Engineer: The target is a Vibrio pilus formation protein N-terminal domain-containing protein: MNFLSKLILPICLVTFSALGGQTIEPTSVTLTYGDSSISAEIGKDKKFAIIRNNDDEKLEFSGSVTKEYTDYIVDVLVIKDSKSNQSSSELKTTILVTKEQFDTLILIGGTNSEMFNITLK

The starting binder is a nanobody: QVQLVESGGGLVQTGDSLRLSCAASGRTFSINLMGWFRQAPGKERELVAAIRWSDGRTYYADFAKGRFTISRDNAKNMLYLRMSSLKPEDTAVYYCAASEYNGLSSSFKGKNYWGQGTQVTVSS

The predicted pose of the binder on its target:
């Protein structure tokens, strides 16, 4: 093993990351809301789930990704409890995602004060 | 600013066909997705089918595949659902929905536009 092969590894890792982001089969779903984001990995059962719990909020982000011909149907459940104003909300929505929309911010809905986007990678 | 009016519901027999229509009016240029939901008594509202307004790509719930067809007429701002091989379990109120976003939501009433619904009853 020489240092030239180690120096090339960063380029290969960038290439693999680019290829991973360009694959037909998605591996993760990112929820973006306000200045925050949270990512969940898609399991072998085509489901994802993650919980954020901090001083400001408890957020549950879950759902499924099902392939339909060349497109993906993403079912999303967001349950958000704001601890600062003691409010709770639920977003349950179905999104059609095409291959051209991979790695893009996809606006899925929200309220006047808060919009939710997903990114399918 | 978008109004949706459904029509075409009614009482039919098992195996019959029925076509639902939804007329959209108002600020319809902002619509990205339209679709049909249904709600049977005591059940949650569920997505039946959706269509992306710009390119006509469609989605169908599993129970609708092979039996239901969603379509649109952009020039007339009309959405359709042709239902065939109807079963008693298809009995529900059918709602037209429109969204300015890439998703149709059953939980954020202020973010979908909704019609008042049309009753479909399938007798055995």
């Amino acid at each position: 093993m020489n240092f030239l092969s180690k120096l090339i590894l960063p380029i290969c890792l960038v290439t693999f990351s680019a290829l991973g982001g360009q694959t037909i089969e998605p591996t993760s779903v990112t929820l973006t809301y306000g200045d925050s984001s949270i990512s969940a990995e898609i399991g072998k059962d085509k489901k994802f789930a993650i919980i954020r719990n901090n001083d400001d909020e408890k957020l549950e982000f879950s759902g499924s990704v099902t392939k339909e011909y060349t497109d993906y149907i993403v079912d999303v459940l967001v349950i958000k409890d704001s601890k600062s104003n003691q409010s709770s909300s639920e977003l349950k929505t179905t999104i059609l995602v095409t291959k051209e929309q991979f790695d893009t911010l996809i606006l899925i809905g929200g309220t006047n004060s808060e919009m939710f986007n997903i990114t399918l990678k | 600013q978008v109004q949706l009016v459904e029509s075409g519901g009614g009482l039919v027999q098992t195996g019959d066909s029925l076509r639902l229509s939804c007329a959209a009016s108002g600020r319809t240029f902002s619509i990205n997705l339209m679709g049909w939901f249904r709600q049977a008594p005591g059940k949650e509202r569920e997505l039946v089918a959706a269509i992306r307004w710009s390119d006509g790509r469609t989605y169908y719930a599993d129970f609708a595949k092979g039996r239901f067809t969603i379509s649109r007429d952009n020039a007339k701002n009309m959405l359709y659902l042709r239902m065939s091989s109807l079963k008693p379990e298809d009995t529900a109120v059918y709602y037209c929905a429109a969204s300015e976003y890439n998703g149709l939501s059953s939980s954020f009433k202020g973010k979908n536009y909704w019609g008042q619904g049309t009753q479909v009853t399938v007798s055995s």

Numbering each chain sequentially, where is the site?

Analyst: All structures and outcomes here are predictions, not measurements. Binder CDR3 makes backbone hydrogen bonds with two target strands, at K92, T94 and L107. CDR2 reaches target D71, I73 and Q101, while framework E44 and K65 form salt bridges with target K92 and E68.

Engineer: The first step is L104Y. Binder L104 hydrogen-bonds through its backbone to target T93 and T94. What happens?

Analyst: It ranks far lower, with no reliable placement on the target. The bulkier ring may disturb that backbone pairing.

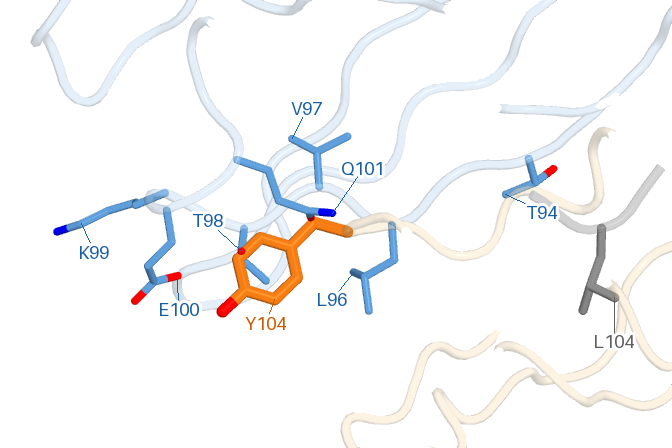
L104Y near target T94 and L96, with the old side chain gray, the new orange and target residues blue. The close-ups each come from a single predicted structure, whose polar contacts are dashed; only those that persist from model to model count as bonds in the text.

Engineer: And Y101F+F108Y+K111R? Binder Y101 lies against target L107, I108, G109 and M115, binder F108 has no lasting contact, and binder K111 meets target G110, T111 and N112.

Analyst: This ranks higher and becomes the incumbent, the design subsequent steps build on. F101 keeps its contacts except target M115, R111 hydrogen-bonds to the target G110 backbone, and Y108 stays unengaged. Binder R57 gains target L96. Phenylalanine may suit the nonpolar patch, but no replacement earns individual credit.

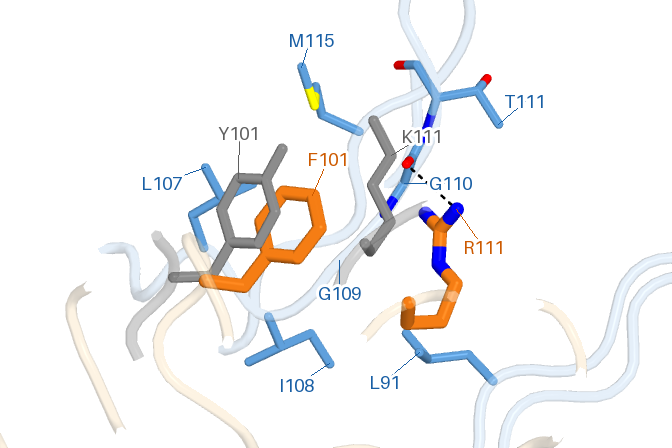
Y101F and K111R with target L107, I108, G110 and M115.

Engineer: What about R52M+R57K+S105W? Binder R52 hydrogen-bonds to target Q101, R57 forms a salt bridge with target D71, and S105 bonds to the target K92 backbone.

Analyst: The combination is predicted to be severely damaging, and no dependable complex emerges. Lost polar contacts or tryptophan's bulk could be responsible.

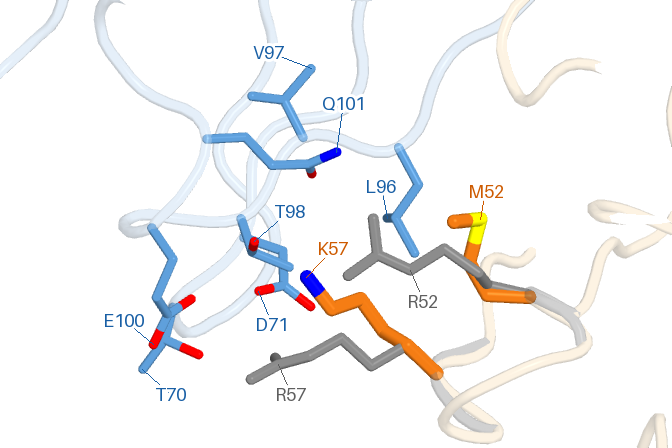
R57K and R52M near target D71 and Q101.

Engineer: Y59L+F101V+L104W? The old rings cover target I73, T94 and L107 through G109, and the leucine pairs with target T94.

Analyst: It ranks far below the incumbent, without a credible pose. Shrinking two rings while enlarging the leucine plausibly spoils the fit.

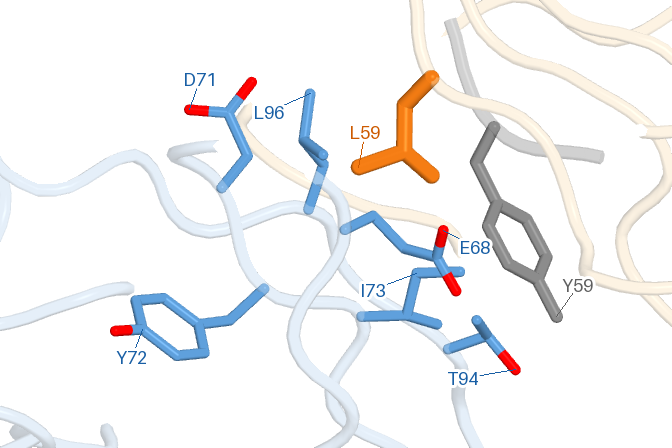
Y59L beside target I73 and T94.

Engineer: How does S105P fare? The serine bonds to the target K92 backbone and rests against target T93.

Analyst: It is predicted to weaken binding, so serine stays. Proline contacts target L91 and T93 but has no hydroxyl. In this background, the packing apparently fails to repay the lost hydrogen bond.

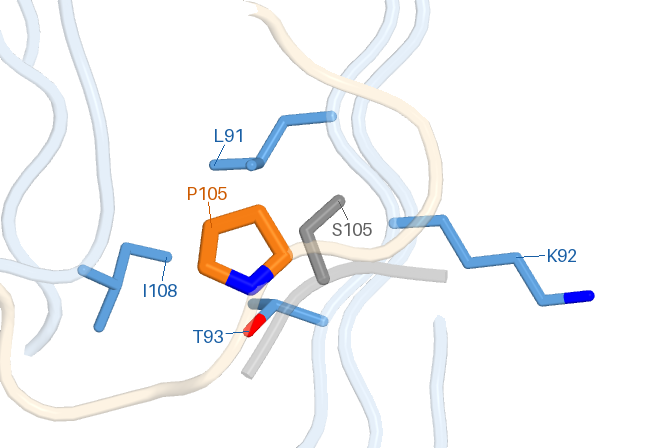
S105P with target L91, K92 and T93.

Engineer: And G110E, where the binder's glycine has no stable partner?

Analyst: That ranks lower and is dropped. The glutamate lies against target L91, an added contact that doesn't explain the decline.

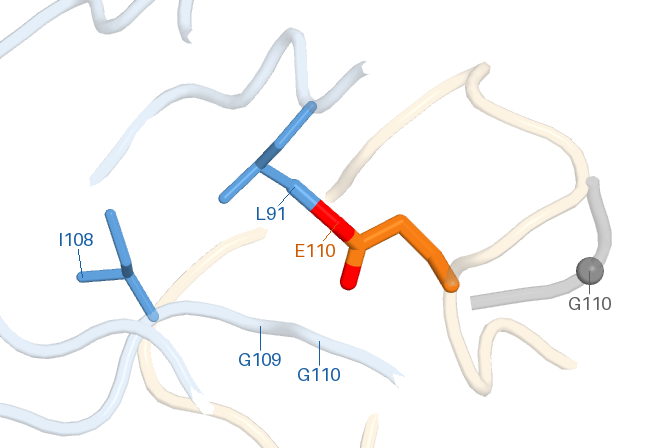
Binder G110E near target L91 and I108.

Engineer: N102G? Binder N102 touches target I106 and bonds to the target L107 backbone through both its backbone and side chain.

Analyst: It is predicted to destabilize the complex greatly, leaving the placement uncertain. Glycine removes the side-chain anchor and probably loosens the loop.

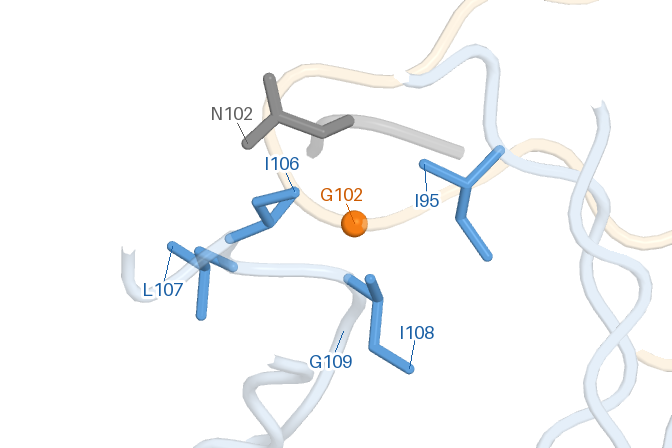
N102G beside target I106 and L107.

Engineer: What of Y59F+S107N+K109H+G110E? Binder Y59 sits on target I73 and T94, S107 grazes target E90 and K92, and the other two lack steady contacts.

Analyst: The set is predicted to be advantageous and becomes the incumbent. F59 adds target L96, and N107 hydrogen-bonds to the target E90 backbone. H109 brushes target L91 and G110, while E110 skims target G110 through N112. Nonpolar packing and the new bond may help, though neither is isolated. G110E ranked lower alone, so it may be a passenger or depend on its neighbors.

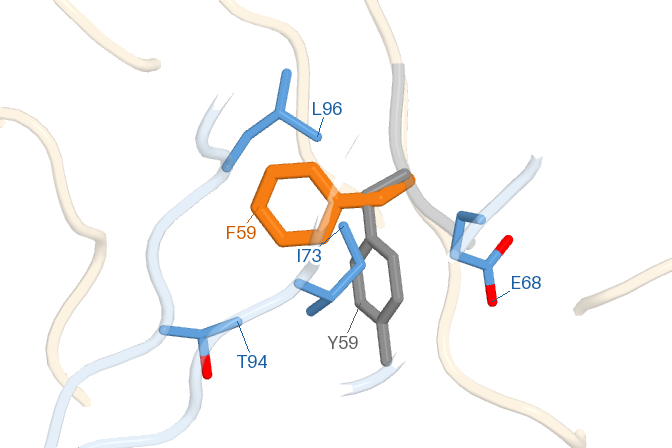
Y59F with target I73, T94 and L96.

Engineer: G103L? This binder glycine only lightly contacts target T93, T94 and I95.

Analyst: It ranks much lower, with no trustworthy pose. Lying so near the strand, the position may have no room for a side chain.

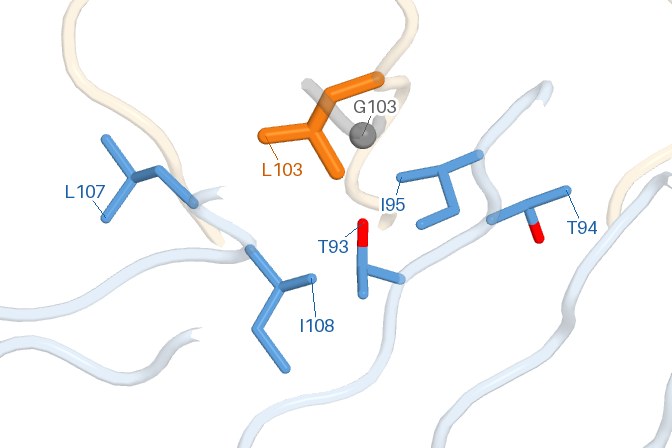
G103L near target T93, T94 and I95.

Engineer: Then F59H+N102I+N107K? The phenylalanine covers target I73, T94 and L96, and the asparagines bond to the backbone at target L107 and E90.

Analyst: Binding is predicted to weaken sharply, and no clear arrangement results. Likely costs include a more polar ring on a largely nonpolar patch and the loss of both amides.

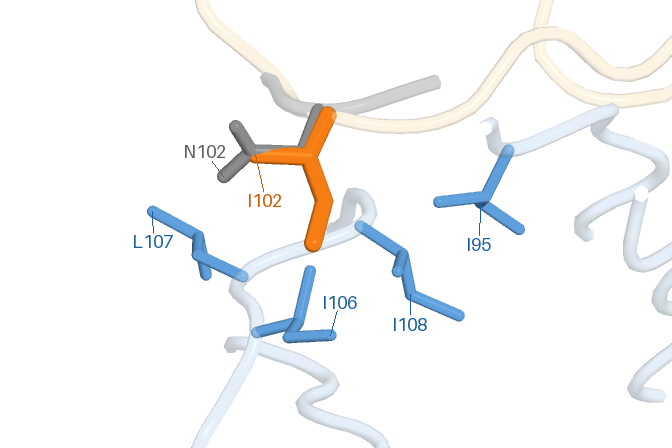
N102I beside target I106 and L107.

Engineer: What does G103F do at the glycine skimming target T93 through I95?

Analyst: It is predicted to be highly damaging, with the docking unresolved. As with leucine, this suggests tight space or a backbone shape that needs glycine.

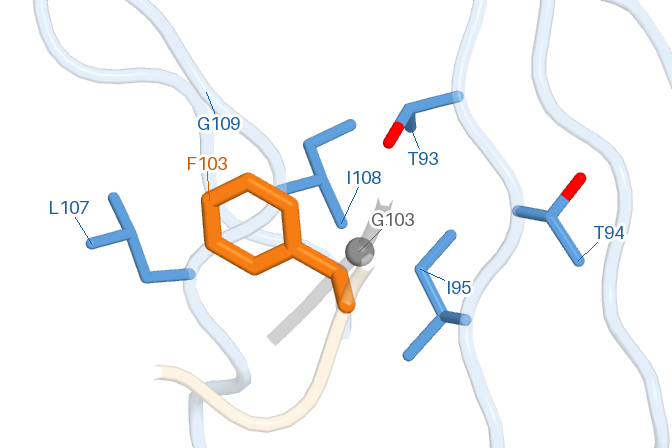
G103F near target T93, I95 and L107.

Engineer: R57N+F59N+L104P? Binder R57 pairs with target D71, F59 covers target I73, T94 and L96, and L104 bonds to target T93 and T94.

Analyst: This ranks far lower and finds no convincing placement. Asparagine cannot keep the salt bridge or mimic the ring, and proline lacks the backbone NH used in strand pairing. Any of these could matter.

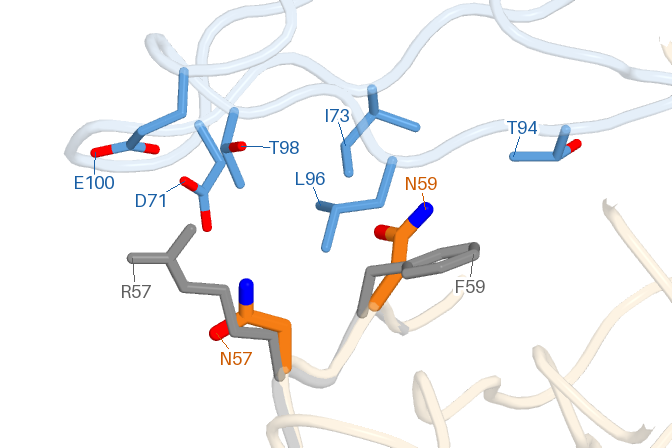
R57N and F59N with target D71, I73 and L96.

Engineer: And S105P on the present incumbent? The serine still bonds to the target K92 backbone.

Analyst: Here it is predicted to stabilize the complex, and it is kept. Proline again meets target L91 and T93, but now binder S106 gains a hydrogen bond to the target K92 backbone, perhaps replacing the lost one. The same replacement fares differently once Y59F+S107N+K109H+G110E is in place.

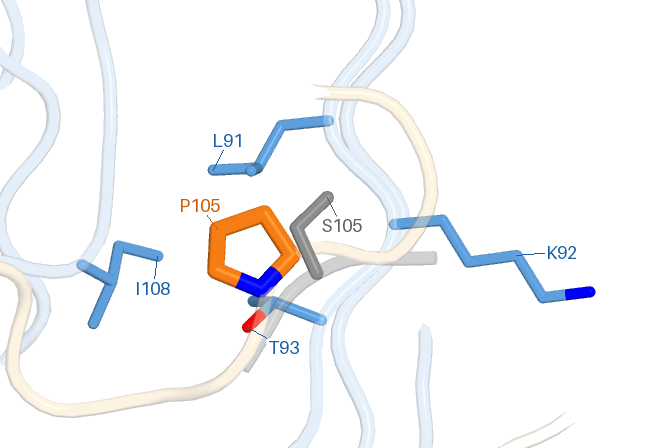
S105P with target L91, K92 and T93.

Engineer: F59D+Y108F+E110D? Binder F59 covers target I73, T94 and L96. Binder Y108 now touches target L91 and G110, bonding to the latter's backbone, while binder E110 has no steady partner.

Analyst: It ranks much lower. D59 only grazes target I73 and T94, F108 disengages, and binder L47, R52 and R57 lose target T94, Q101 and T98, respectively. D110 reaches target T111 and N112, and binder F101 and H109 add contacts. Those gains seemingly cannot offset a charge on the nonpolar patch and the missing tyrosine hydroxyl.

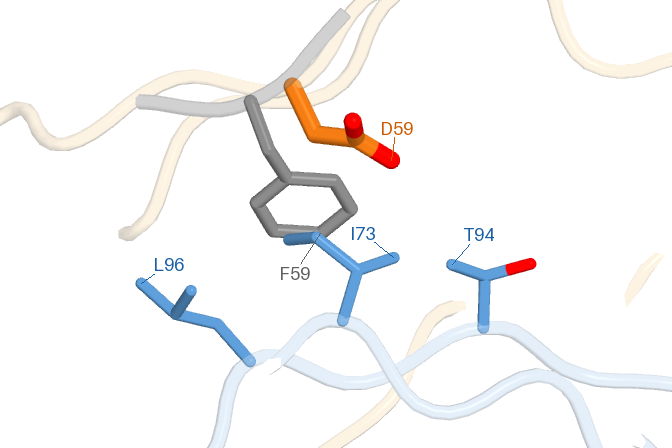
F59D beside target I73, T94 and L96.

Engineer: How about F101Y+G103T+P105W? Binder F101 lies on target L107 through G109, G103 brushes target T93 through I95, and P105 meets target L91 and T93.

Analyst: It is predicted to destabilize the complex severely, with no reliable pose. Tyrosine at 101 was compatible with the starting complex, so added bulk at 103 or 105 is the likelier cause.

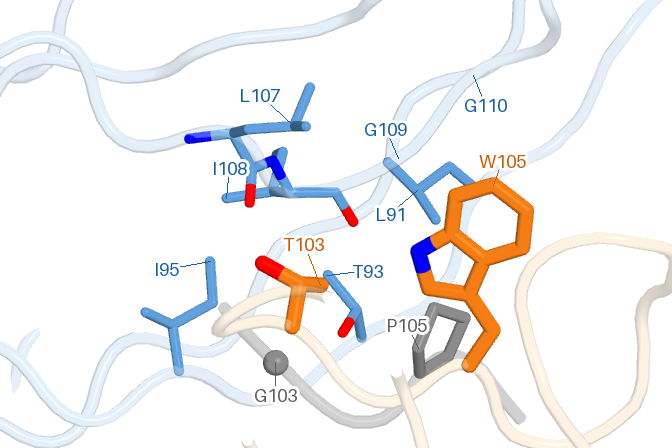
P105W and G103T near target L91, T93 and I95.

Engineer: Which design comes out best?

Analyst: The one carrying Y59F+Y101F+S105P+S107N+F108Y+K109H+G110E+K111R. It ranks far above the start, with a confidently predicted interface: QVQLVESGGGLVQTGDSLRLSCAASGRTFSINLMGWFRQAPGKERELVAAIRWSDGRTFYADFAKGRFTISRDNAKNMLYLRMSSLKPEDTAVYYCAASEFNGLPSNYHERNYWGQGTQVTVSS

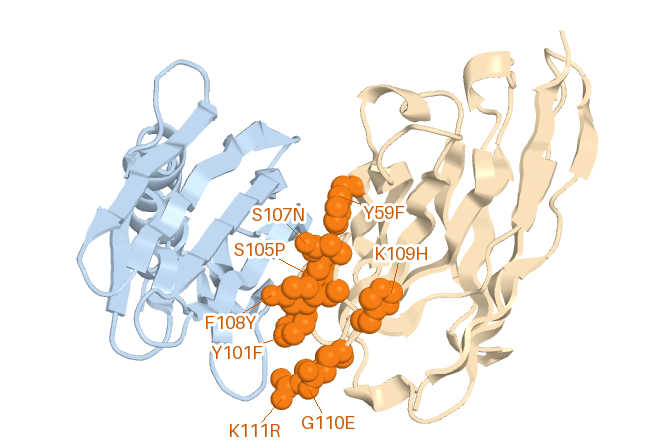
The final complex, with the target pale blue, the binder pale orange and changed side chains as orange spheres.

Engineer: What does this target want from a binder?

Analyst: The predictions favor a CDR3 that bonds to the target's strand backbones: binder N102 at target L107, L104 at target T94 and S106 at target K92, with glycine at 103. They favor phenylalanine at binder 59 and 101 against nonpolar patches, and tyrosine at 108 reaching target G110. Proline at binder 105 helps only in a suitable background. Around these, binder E44, R57 and K65 retain salt bridges, while R52 and R111 supply hydrogen bonds.

They disfavor bulk at binder 103, aromatics at 104 and removing the side chain at 102. Polar replacements for F59 and tryptophan at 105 also look unfavorable, though they appear only in combinations.